# Editing a minibinder against a Bacteroidota acyltransferase

The binder covers the N-terminal strands and loops of an acyltransferase from Bacteroidota, a surface that offers both backbone hydrogen bonds and hydrophobic side chains. All structures and outcomes here are computed predictions, and real binding may differ.

Target sequence: MPYVMVASGGQFIIGKNFSMHNGIKGNPIGSYNKCTFFVDKGARLTIGDHVGISQAALICHHSITIGNDVKIGGGVRIYDTDFHSLDAAIRAGKDDILHKAKAPVVIGNNAFIGAFSIILKGVTIGQNSIIGAGSVVTRSVPDNQIWAGNPAKFIKEA

Starting 65-residue binder: MEEYIVTIINSKGEKVKVRLRKSDSGSIQIEVIDGSLFTEDMKKIFKLAKELFGDDSLNEIDFEN

In silico complex, binder last:
């Protein structure tokens, strides 16, 4: 069973033929986690057709859009928010949660996100692009490219 | 686009108003108008959507796994 929360005003949209694996049953190597789908107040999580994910966390405070035919490797994390203020003084105070940055994340059609990668707020992964396993993607990736590393950088055309 | 508005009692005993839609492309859209949905509630919502829209494409979503 995945963990799910959809708050007031939140939208969870899912296309046809969605495939999901949780815990060791679906992928016993290297991952015991369950998928997480968190949709905050007024946020929108959209999953296209023929998407497969394993043990991924989708934490949506603004919008996360996953296109069609996307494969998301085990343990991937996709966050459209910093969760906290980047200002240390604000982060220490009672108003921290009010100052968290958020920006949409878009995963283009046919993209492949390698296992244990992290996709940060405001990133668009272009269609057909590939993110190497264990990457931290801090900037948008054009269509038809392979990117990898922390921070992820261009490797080659896909 | 087929649409249903339903009110349920969530797993925490609170009322939740939910809009269910099926798009022309076959996507299932779940909007929480008021309240919150949690894991067990989402299982019920997907089951209800299958019944209301008569669409077996959601059979591939495995919340038991």
């Amino acid at each position: 069973m995945p963990y799910v929360m959809v708050a007031s005003g939140g939208q969870f949209i899912i296309g046809k033929n969605f495939s999901m694996h949780n815990g060791i049953k679906g992928n016993p190597i290297g991952s015991y986690n369950k998928c997480t789908f968190f949709v905050d107040k007024g946020a929108r999580l959209t999953i296209g057709d023929h998407v497969g994910i394993s043990q991924a966390a989708l934490i949506c405070h603004h919008s996360i859009t996953i296109g069609n035919d996307v494969k998301i490797g085990g343990g991937v994390r996709i966050y459209d928010t910093d969760f906290h203020s980047l200002d240390a003084a604000i982060r220490a105070g009672k108003d921290d949660i009010l100052h968290k940055a958020k920006a949409p994340v878009v995963i283009g059609n046919n993209a492949f996100i390698g296992a244990f990668s992290i996709i940060l707020k405001g990133v668009t992964i272009g269609q057909n692009s590939i993110i190497g396993a264990g990457s931290v993607v801090t900037r948008s990736v054009p269509d038809n490219q392979i990117w990898a590393g922390n921070p992820a950088k261009f490797i080659k055309e896909a | 686009m087929e649409e249903y508005i339903v009110t349920i009692i969530n797993s925490k005993g609170e009322k939740v108003k939910v809009r269910l839609r099926k798009s022309d492309s076959g996507s299932i859209q779940i909007e929480v108008i008021d309240g919150s949905l949690f894991t067990e509630d989402m299982k019920k919502i997907f089951k209800l959507a299958k019944e209301l829209f008569g669409d077996d494409s959601l059979n591939e979503i495995d919340f038991e796994n």

The binder's third strand pairs with the target backbone between G9 and I14. Its first helix lies against target M1, V4 and F12, and its C-terminal loop reaches target F18 and M20. Each mutant is made from and compared with the reference, the best design so far. Residues belong to the binder unless labelled as the target's.

## 1. G35L, K43L

Loop residue G35 forms a backbone hydrogen bond with target S8, and K43 in the helix touches target M1. The mutant is predicted to bind worse and is set aside. Both leucines preserve these interactions, so the contacts at the edited sites do not explain the loss.

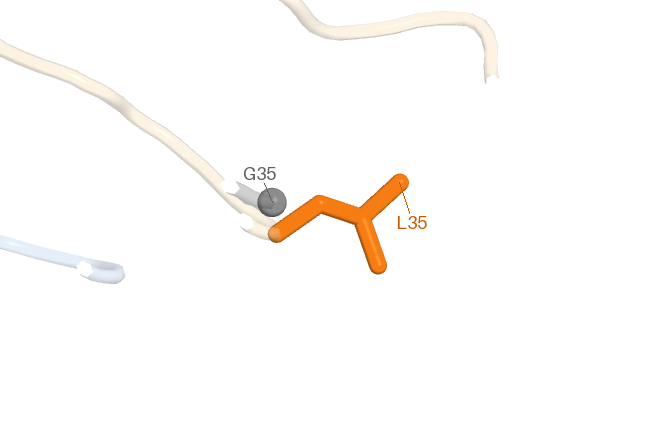
G35L, with no target residue near enough to draw; close-ups show old side chains in gray, new ones in orange and target residues in blue. Dashes in these pictures mark polar contacts in a single prediction; the text counts only contacts that most of the models share.

## 2. T39L, E40R, F63Y

In the helix, T39 hydrogen-bonds to the backbone of target P2 and V4, and E40 grazes target M1. Loop residue F63 rests against target M1, P2 and M20. Predicted affinity is far lower, and the reference stands. The mutant cannot be placed reliably on the target. Losing the T39 hydroxyl is one possible cause.

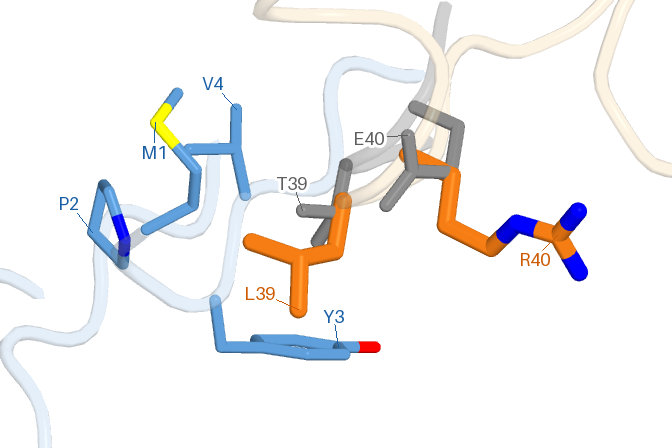
T39L and E40R beside target M1 to V4.

## 3. V32P, S36A

Strand residue V32 contacts target V6, A7 and S8 and pairs with target G9 and G10; loop residue S36 only brushes target V6 to S8. This mutant is predicted to bind better and becomes the reference. P32 keeps target V6 and G9 but, lacking an amide hydrogen, loses the bond to target G10. Elsewhere, S25 gains a hydrogen bond to target K16 and E31 meets target G9, which may compensate.

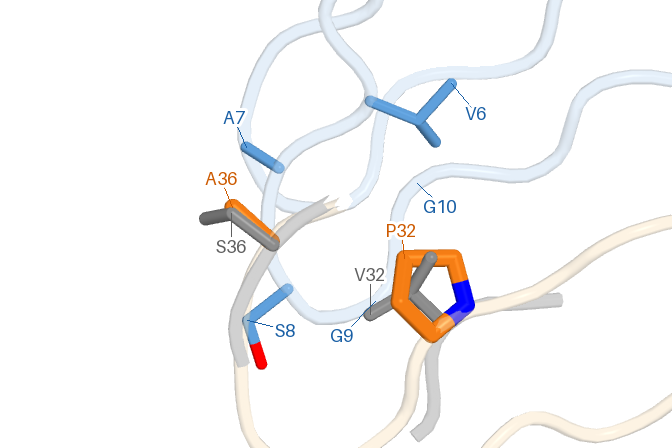
V32P and S36A beside target V6 to G10.

## 4. I28L, I30E, T39Y

Strand residues I28 and I30 pair with target I14 and F12, respectively, while T39 touches target M1 and bonds to target V4. Predicted binding is far worse, and the edits are dropped. No dependable binding mode emerges. A charge near hydrophobic target F12, or a bulky ring at position 39, could be responsible.

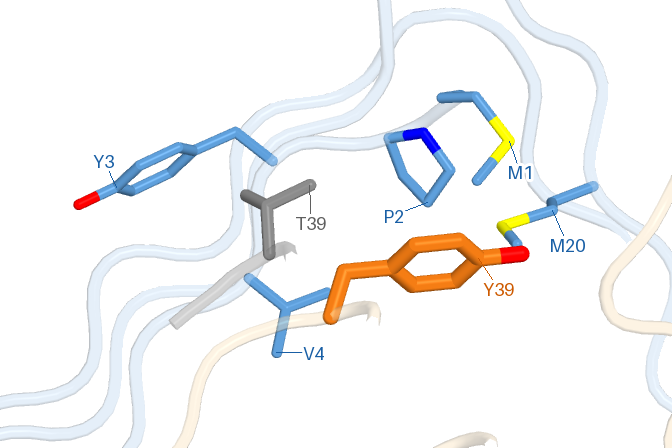
T39Y beside target M1 to V4 and M20.

## 5. I28V, Q29D, P32V

Along the strand, I28 pairs with target I14, Q29 leans on target I13, and P32 meets target V6 and G9. The mutant has lower predicted affinity and is not kept. D29 adds a hydrogen bond to target Q11 and V32 recovers its original contacts, while E31 loses target G9. Added contacts evidently need not improve the prediction.

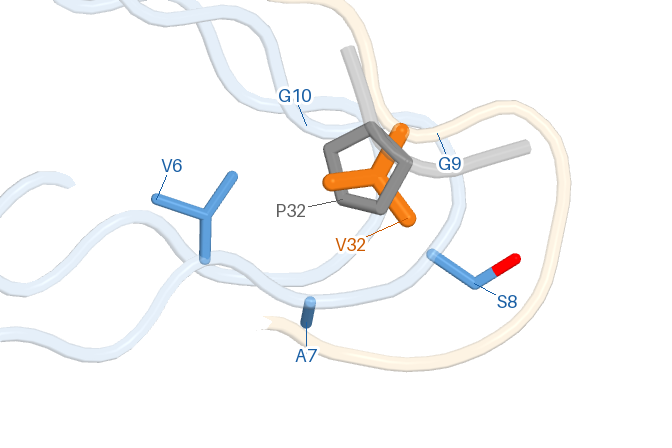
P32V beside target V6 to G10.

## 6. P32V, L58I, F63L

P32 touches target V6; in the C-terminal loop, L58 touches target I14 and F63 covers target M1, P2 and M20. The mutant is predicted to bind worse, leaving the reference in place. V32 broadens its contacts, but I58 makes no lasting contact and L63 retains only target M1. Reduced hydrophobic coverage by the loop is a plausible cause.

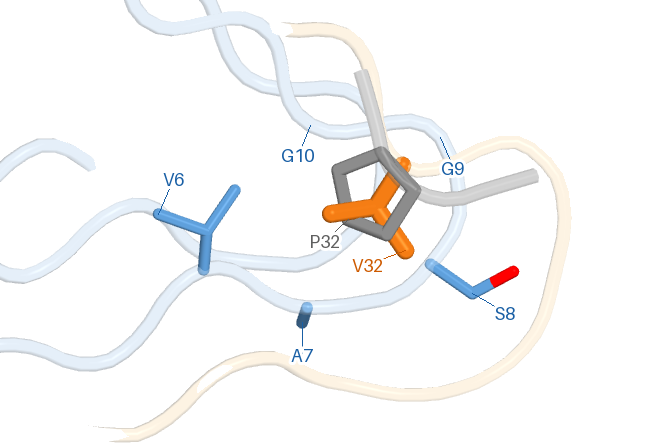
P32V with target V6 to G10.

## 7. I30K, E31Q

I30 pairs with target F12, and its strand neighbour E31 lies against target G9 and Q11. Predicted affinity is much lower, so neither edit is retained. K30 keeps the pairing and Q31 adds a bond to the backbone of target G9, while S25 loses target K16 and F63 loses target M20. Like glutamate, lysine may be a poor substitute for a branched hydrophobic residue beside target F12.

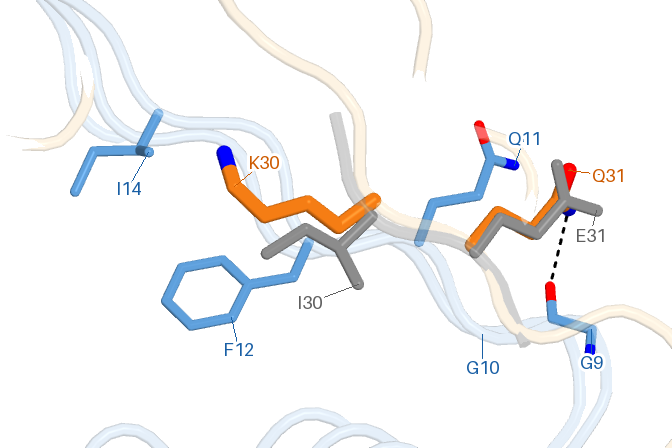
I30K and E31Q beside target G9 to F12 and I14.

## 8. I28V, P32V

I28 bonds to the backbone of target I14, and P32 meets target V6 and G9. The pair is predicted to bind worse and is discarded. V28 stays paired and V32 extends its contacts, but E31 loses target G9 and F63 loses target M20. Mutant 5 therefore does not need Q29D to fall behind the reference.

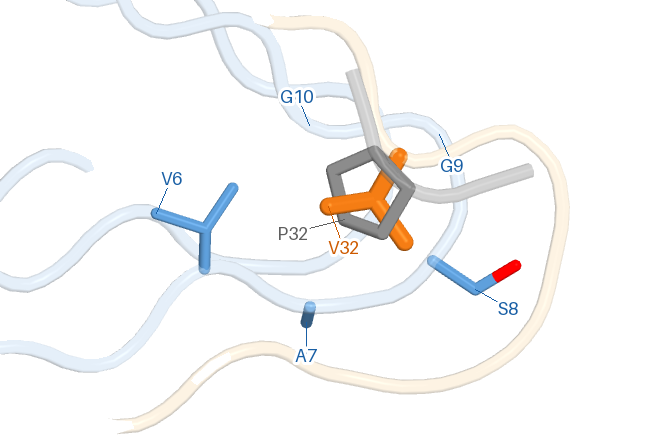
P32V next to target V6 to G10.

## 9. I28V, Q29I, T39S, L58I

I28 and L58 both meet target I14, Q29 touches target I13, and T39 engages target M1 and V4. Predicted affinity is higher, and all four edits enter the reference. V28 stays paired, I29 rests on target I13, and I58 loses steady contact. S39 adds a bond to the backbone of target P2, and R21 bonds to target Q11. A hydrophobic partner for target I13 and a compact hydroxyl at position 39 may both help, though neither edit is isolated.

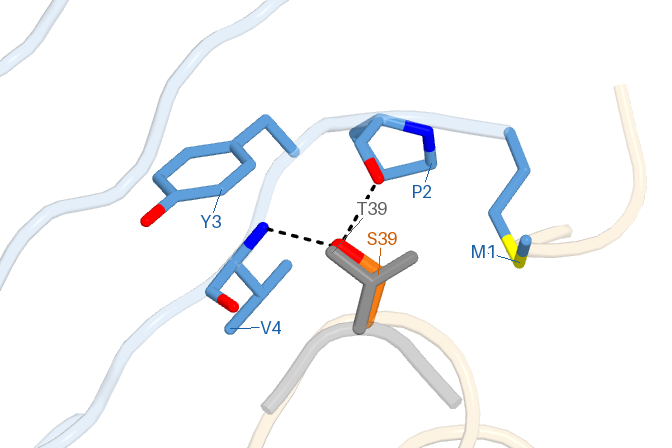
T39S beside target M1 to V4.

## 10. S25G, E40V, F63L, N65A

Loop residue S25 grazes target K16, and E40 grazes target M1. F63 contacts target P2 and M20, while terminal N65 bonds to target M1 and N22. The mutant is predicted to bind worse and is not adopted. G25 remains peripheral, V40 loses contact, and A65 bonds only to target N22. L63 gains target M1 but gives up target M20, which may contribute, as may the lost bond from R21 to target Q11.

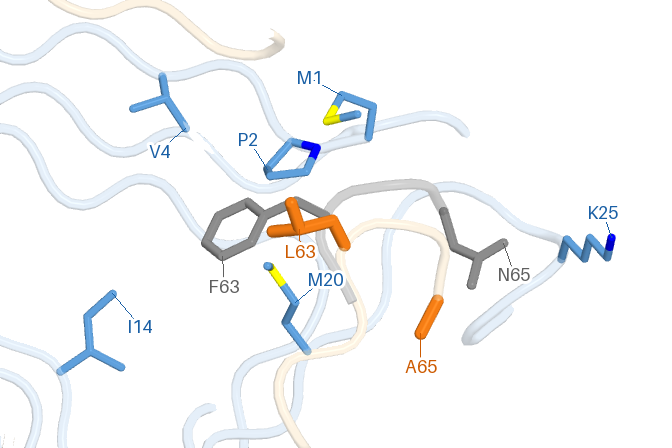
F63L and N65A with target M1, P2, M20 and K25.

## 11. S25Y, I29Y

S25 lies at the fringe of target K16, and I29 sits against target I13. Predicted affinity is lower, and the reference holds. The tyrosines reach the same partners as before, leaving the decline unexplained.

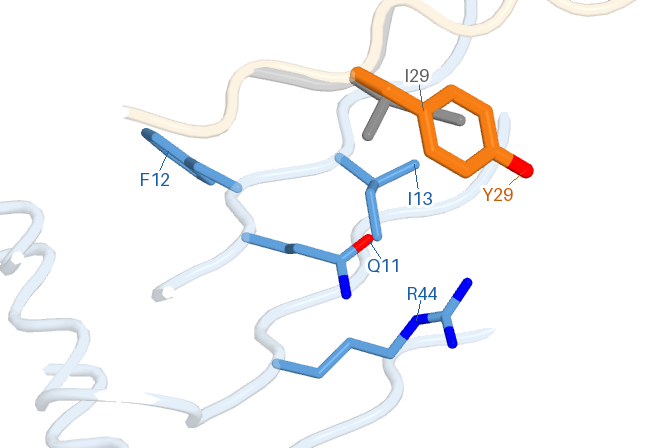
I29Y beside target Q11, F12, I13 and R44.

## 12. E31N, P32D, F38Y, E64K

E31 contacts target G9 and Q11, and P32 contacts target V6 and G9. In the loops, F38 covers target M5 and E64 brushes target M1. The mutant is predicted to bind far worse and is dropped. Its placement is too uncertain to assign contacts, but a charged aspartate facing hydrophobic target V6 is a possible liability.

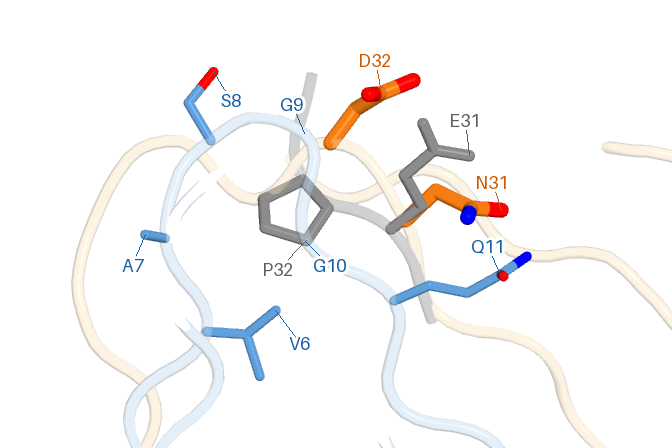
E31N and P32D beside target V6 to Q11.

## 13. S27A, E64D

Strand residue S27 lightly touches target I13 to G15 and D49, and E64 skims target M1. Predicted affinity is essentially unchanged, and the reference is retained. A27 and D64 remain marginal to the interface, which probably explains the tolerance.

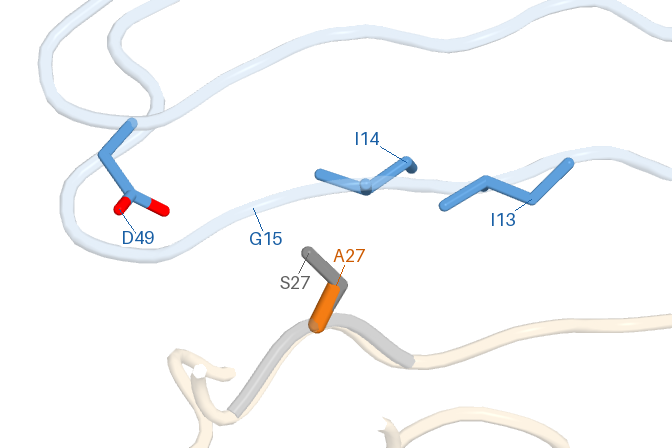
S27A beside target I13 to G15 and D49.

## 14. F38L, S39Y, M42A, N65E

F38 covers target M5, S39 bonds to target P2 and V4, helix residue M42 contacts target V4 and F12, and N65 bonds to target M1 and N22. Predicted binding is worse, and the edits are not kept. The binder shifts, with Y39 lying against target Y3 to M5, T36 and F38. A42 no longer reaches target F12, L38 and E65 make only glancing contact, and G35 loses its bond to target S8. Extra bulk at position 39 and less at 42 may reseat the helix.

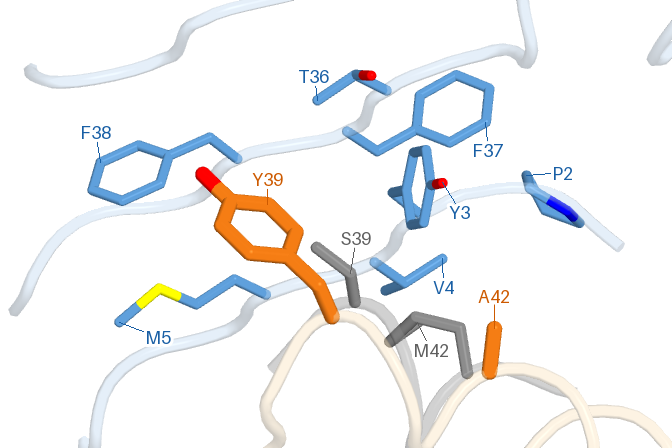
S39Y and M42A with target P2 to M5 and T36 to F38, the old binder overlaid on the new pose.

## 15. E2Q, P32V, G54N, E64D

Loop residues E2 and G54 have no stable target partner, P32 meets target V6 and G9, and E64 grazes target M1. The mutant is predicted to bind about as well as the reference, which stays. Q2, N54 and D64 add no contacts. V32 regains target A7, S8 and G10, and S25 bonds to target K16, perhaps offsetting the loss of target Q11 by R21 and target G9 by E31.

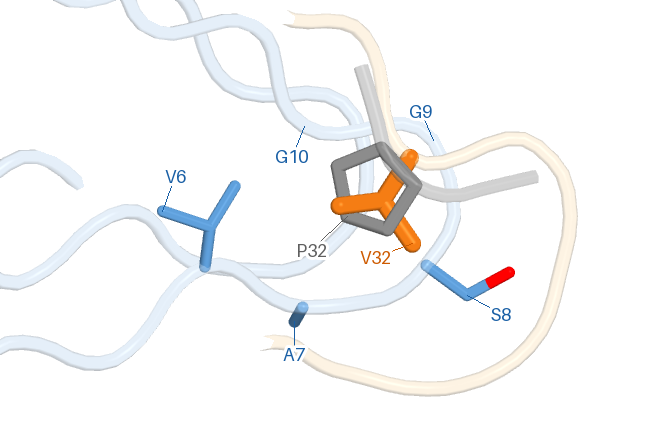
P32V alongside target V6 to G10.

## 16. I29D, E40L, G54N, F63L

I29 rests on target I13, E40 brushes target M1, G54 has no steady partner, and F63 contacts target P2 and M20. Predicted affinity falls far below that of the reference, which is kept. D29 bonds to target Q11 while R21 ceases to, L40 and L63 touch only target M1, and N54 stays unengaged. A charge against target I13 and the loss of the F63 ring are plausible causes.

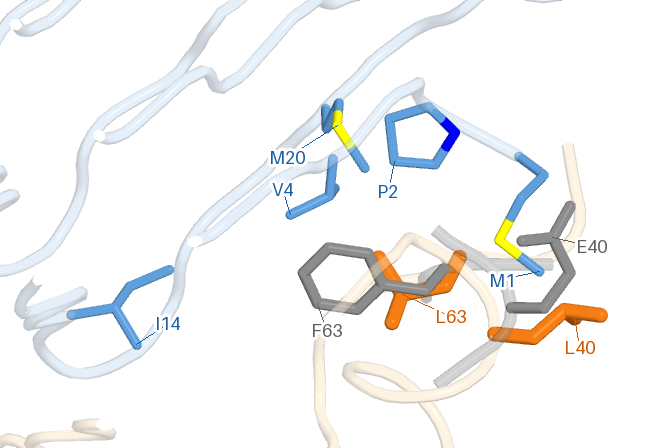
E40L and F63L with target M1, P2, V4, I14 and M20.

## 17. G26Y, I30M

In the strand, G26 skims target K16 and I30 pairs with target F12. The mutant is predicted to bind much worse and is set aside. Y26 only grazes target I14 and K16, while M30 stays paired and adds packing against target F12, so the contacts give no clear reason. The binder's own fold may need glycine at position 26 or a β-branched residue at 30.

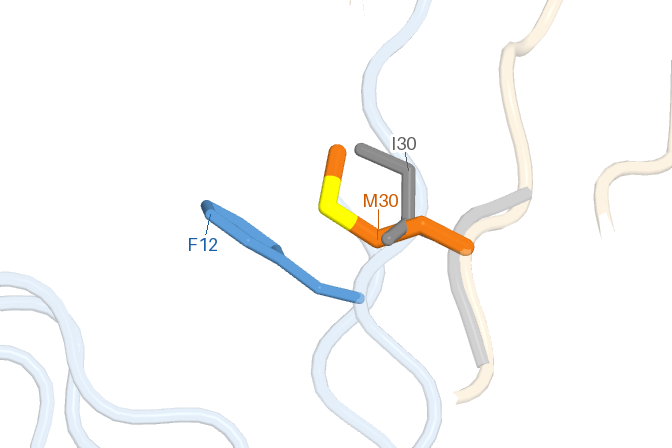
I30M beside target F12.

## 18. E2Q, P32V, I61P

E2 makes no lasting contact, P32 meets target V6 and G9, and loop residue I61 touches target I14. Predicted affinity is higher, and the mutant becomes the reference. Q2 stays unengaged and V32 regains its wider contacts. P61 settles against target F18, N59 touches target K16 and bonds to the backbone of target N17, and S25 bonds to target K16. Mutant 15 shares E2Q and P32V without improving, which points to I61P, although that mutant also carries other edits. Proline may hold the loop in a shape that suits this surface.

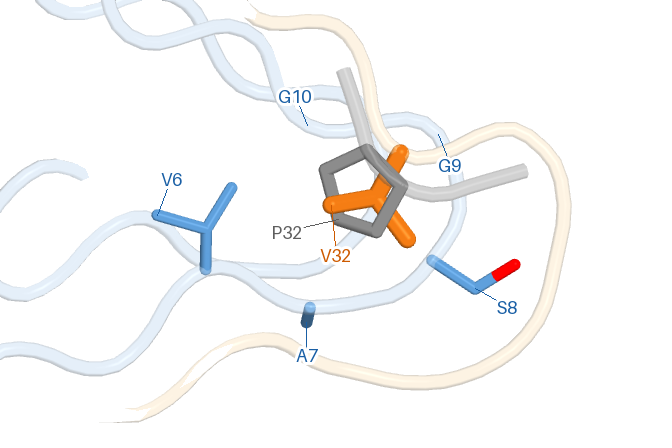
P32V near target V6 to G10.

## The final design and what the target favors

Mutant 18 is the best design overall and is predicted to bind far better than the start. It carries E2Q, I28V, Q29I, S36A, T39S, L58I and I61P, with position 32 back at valine.

Final sequence: MQEYIVTIINSKGEKVKVRLRKSDSGSVIIEVIDGALFSEDMKKIFKLAKELFGDDSINEPDFEN

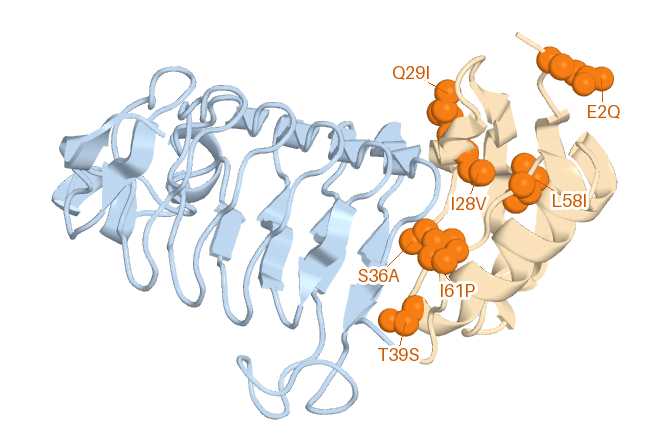
The final complex, with the target in pale blue, the binder in pale orange and side chains that differ from the start as orange spheres.

Because every mutant combines edits, preferences at single positions are inferences. The predictions favor a strand at positions 28 to 32 that pairs with the target backbone, with isoleucine at 29 against target I13, isoleucine at 30, and valine or proline at 32 against target V6. Backbone bonds from I33, G35 and L37 extend this attachment. They also favor a small hydroxyl side chain at 39 for the backbone of target P2 and V4, with hydrophobic F38, M42 and F46 covering target M5, V4, F12 and I14. In the C-terminal loop, they favor proline at 61 against target F18 and phenylalanine at 63 reaching target M20.

The changes to avoid are those that accompany lower predicted affinity: aspartate or tyrosine at 29, a charged residue or methionine at 30, aspartate at 32, a bulky side chain at 39, and leucine or tyrosine at 63.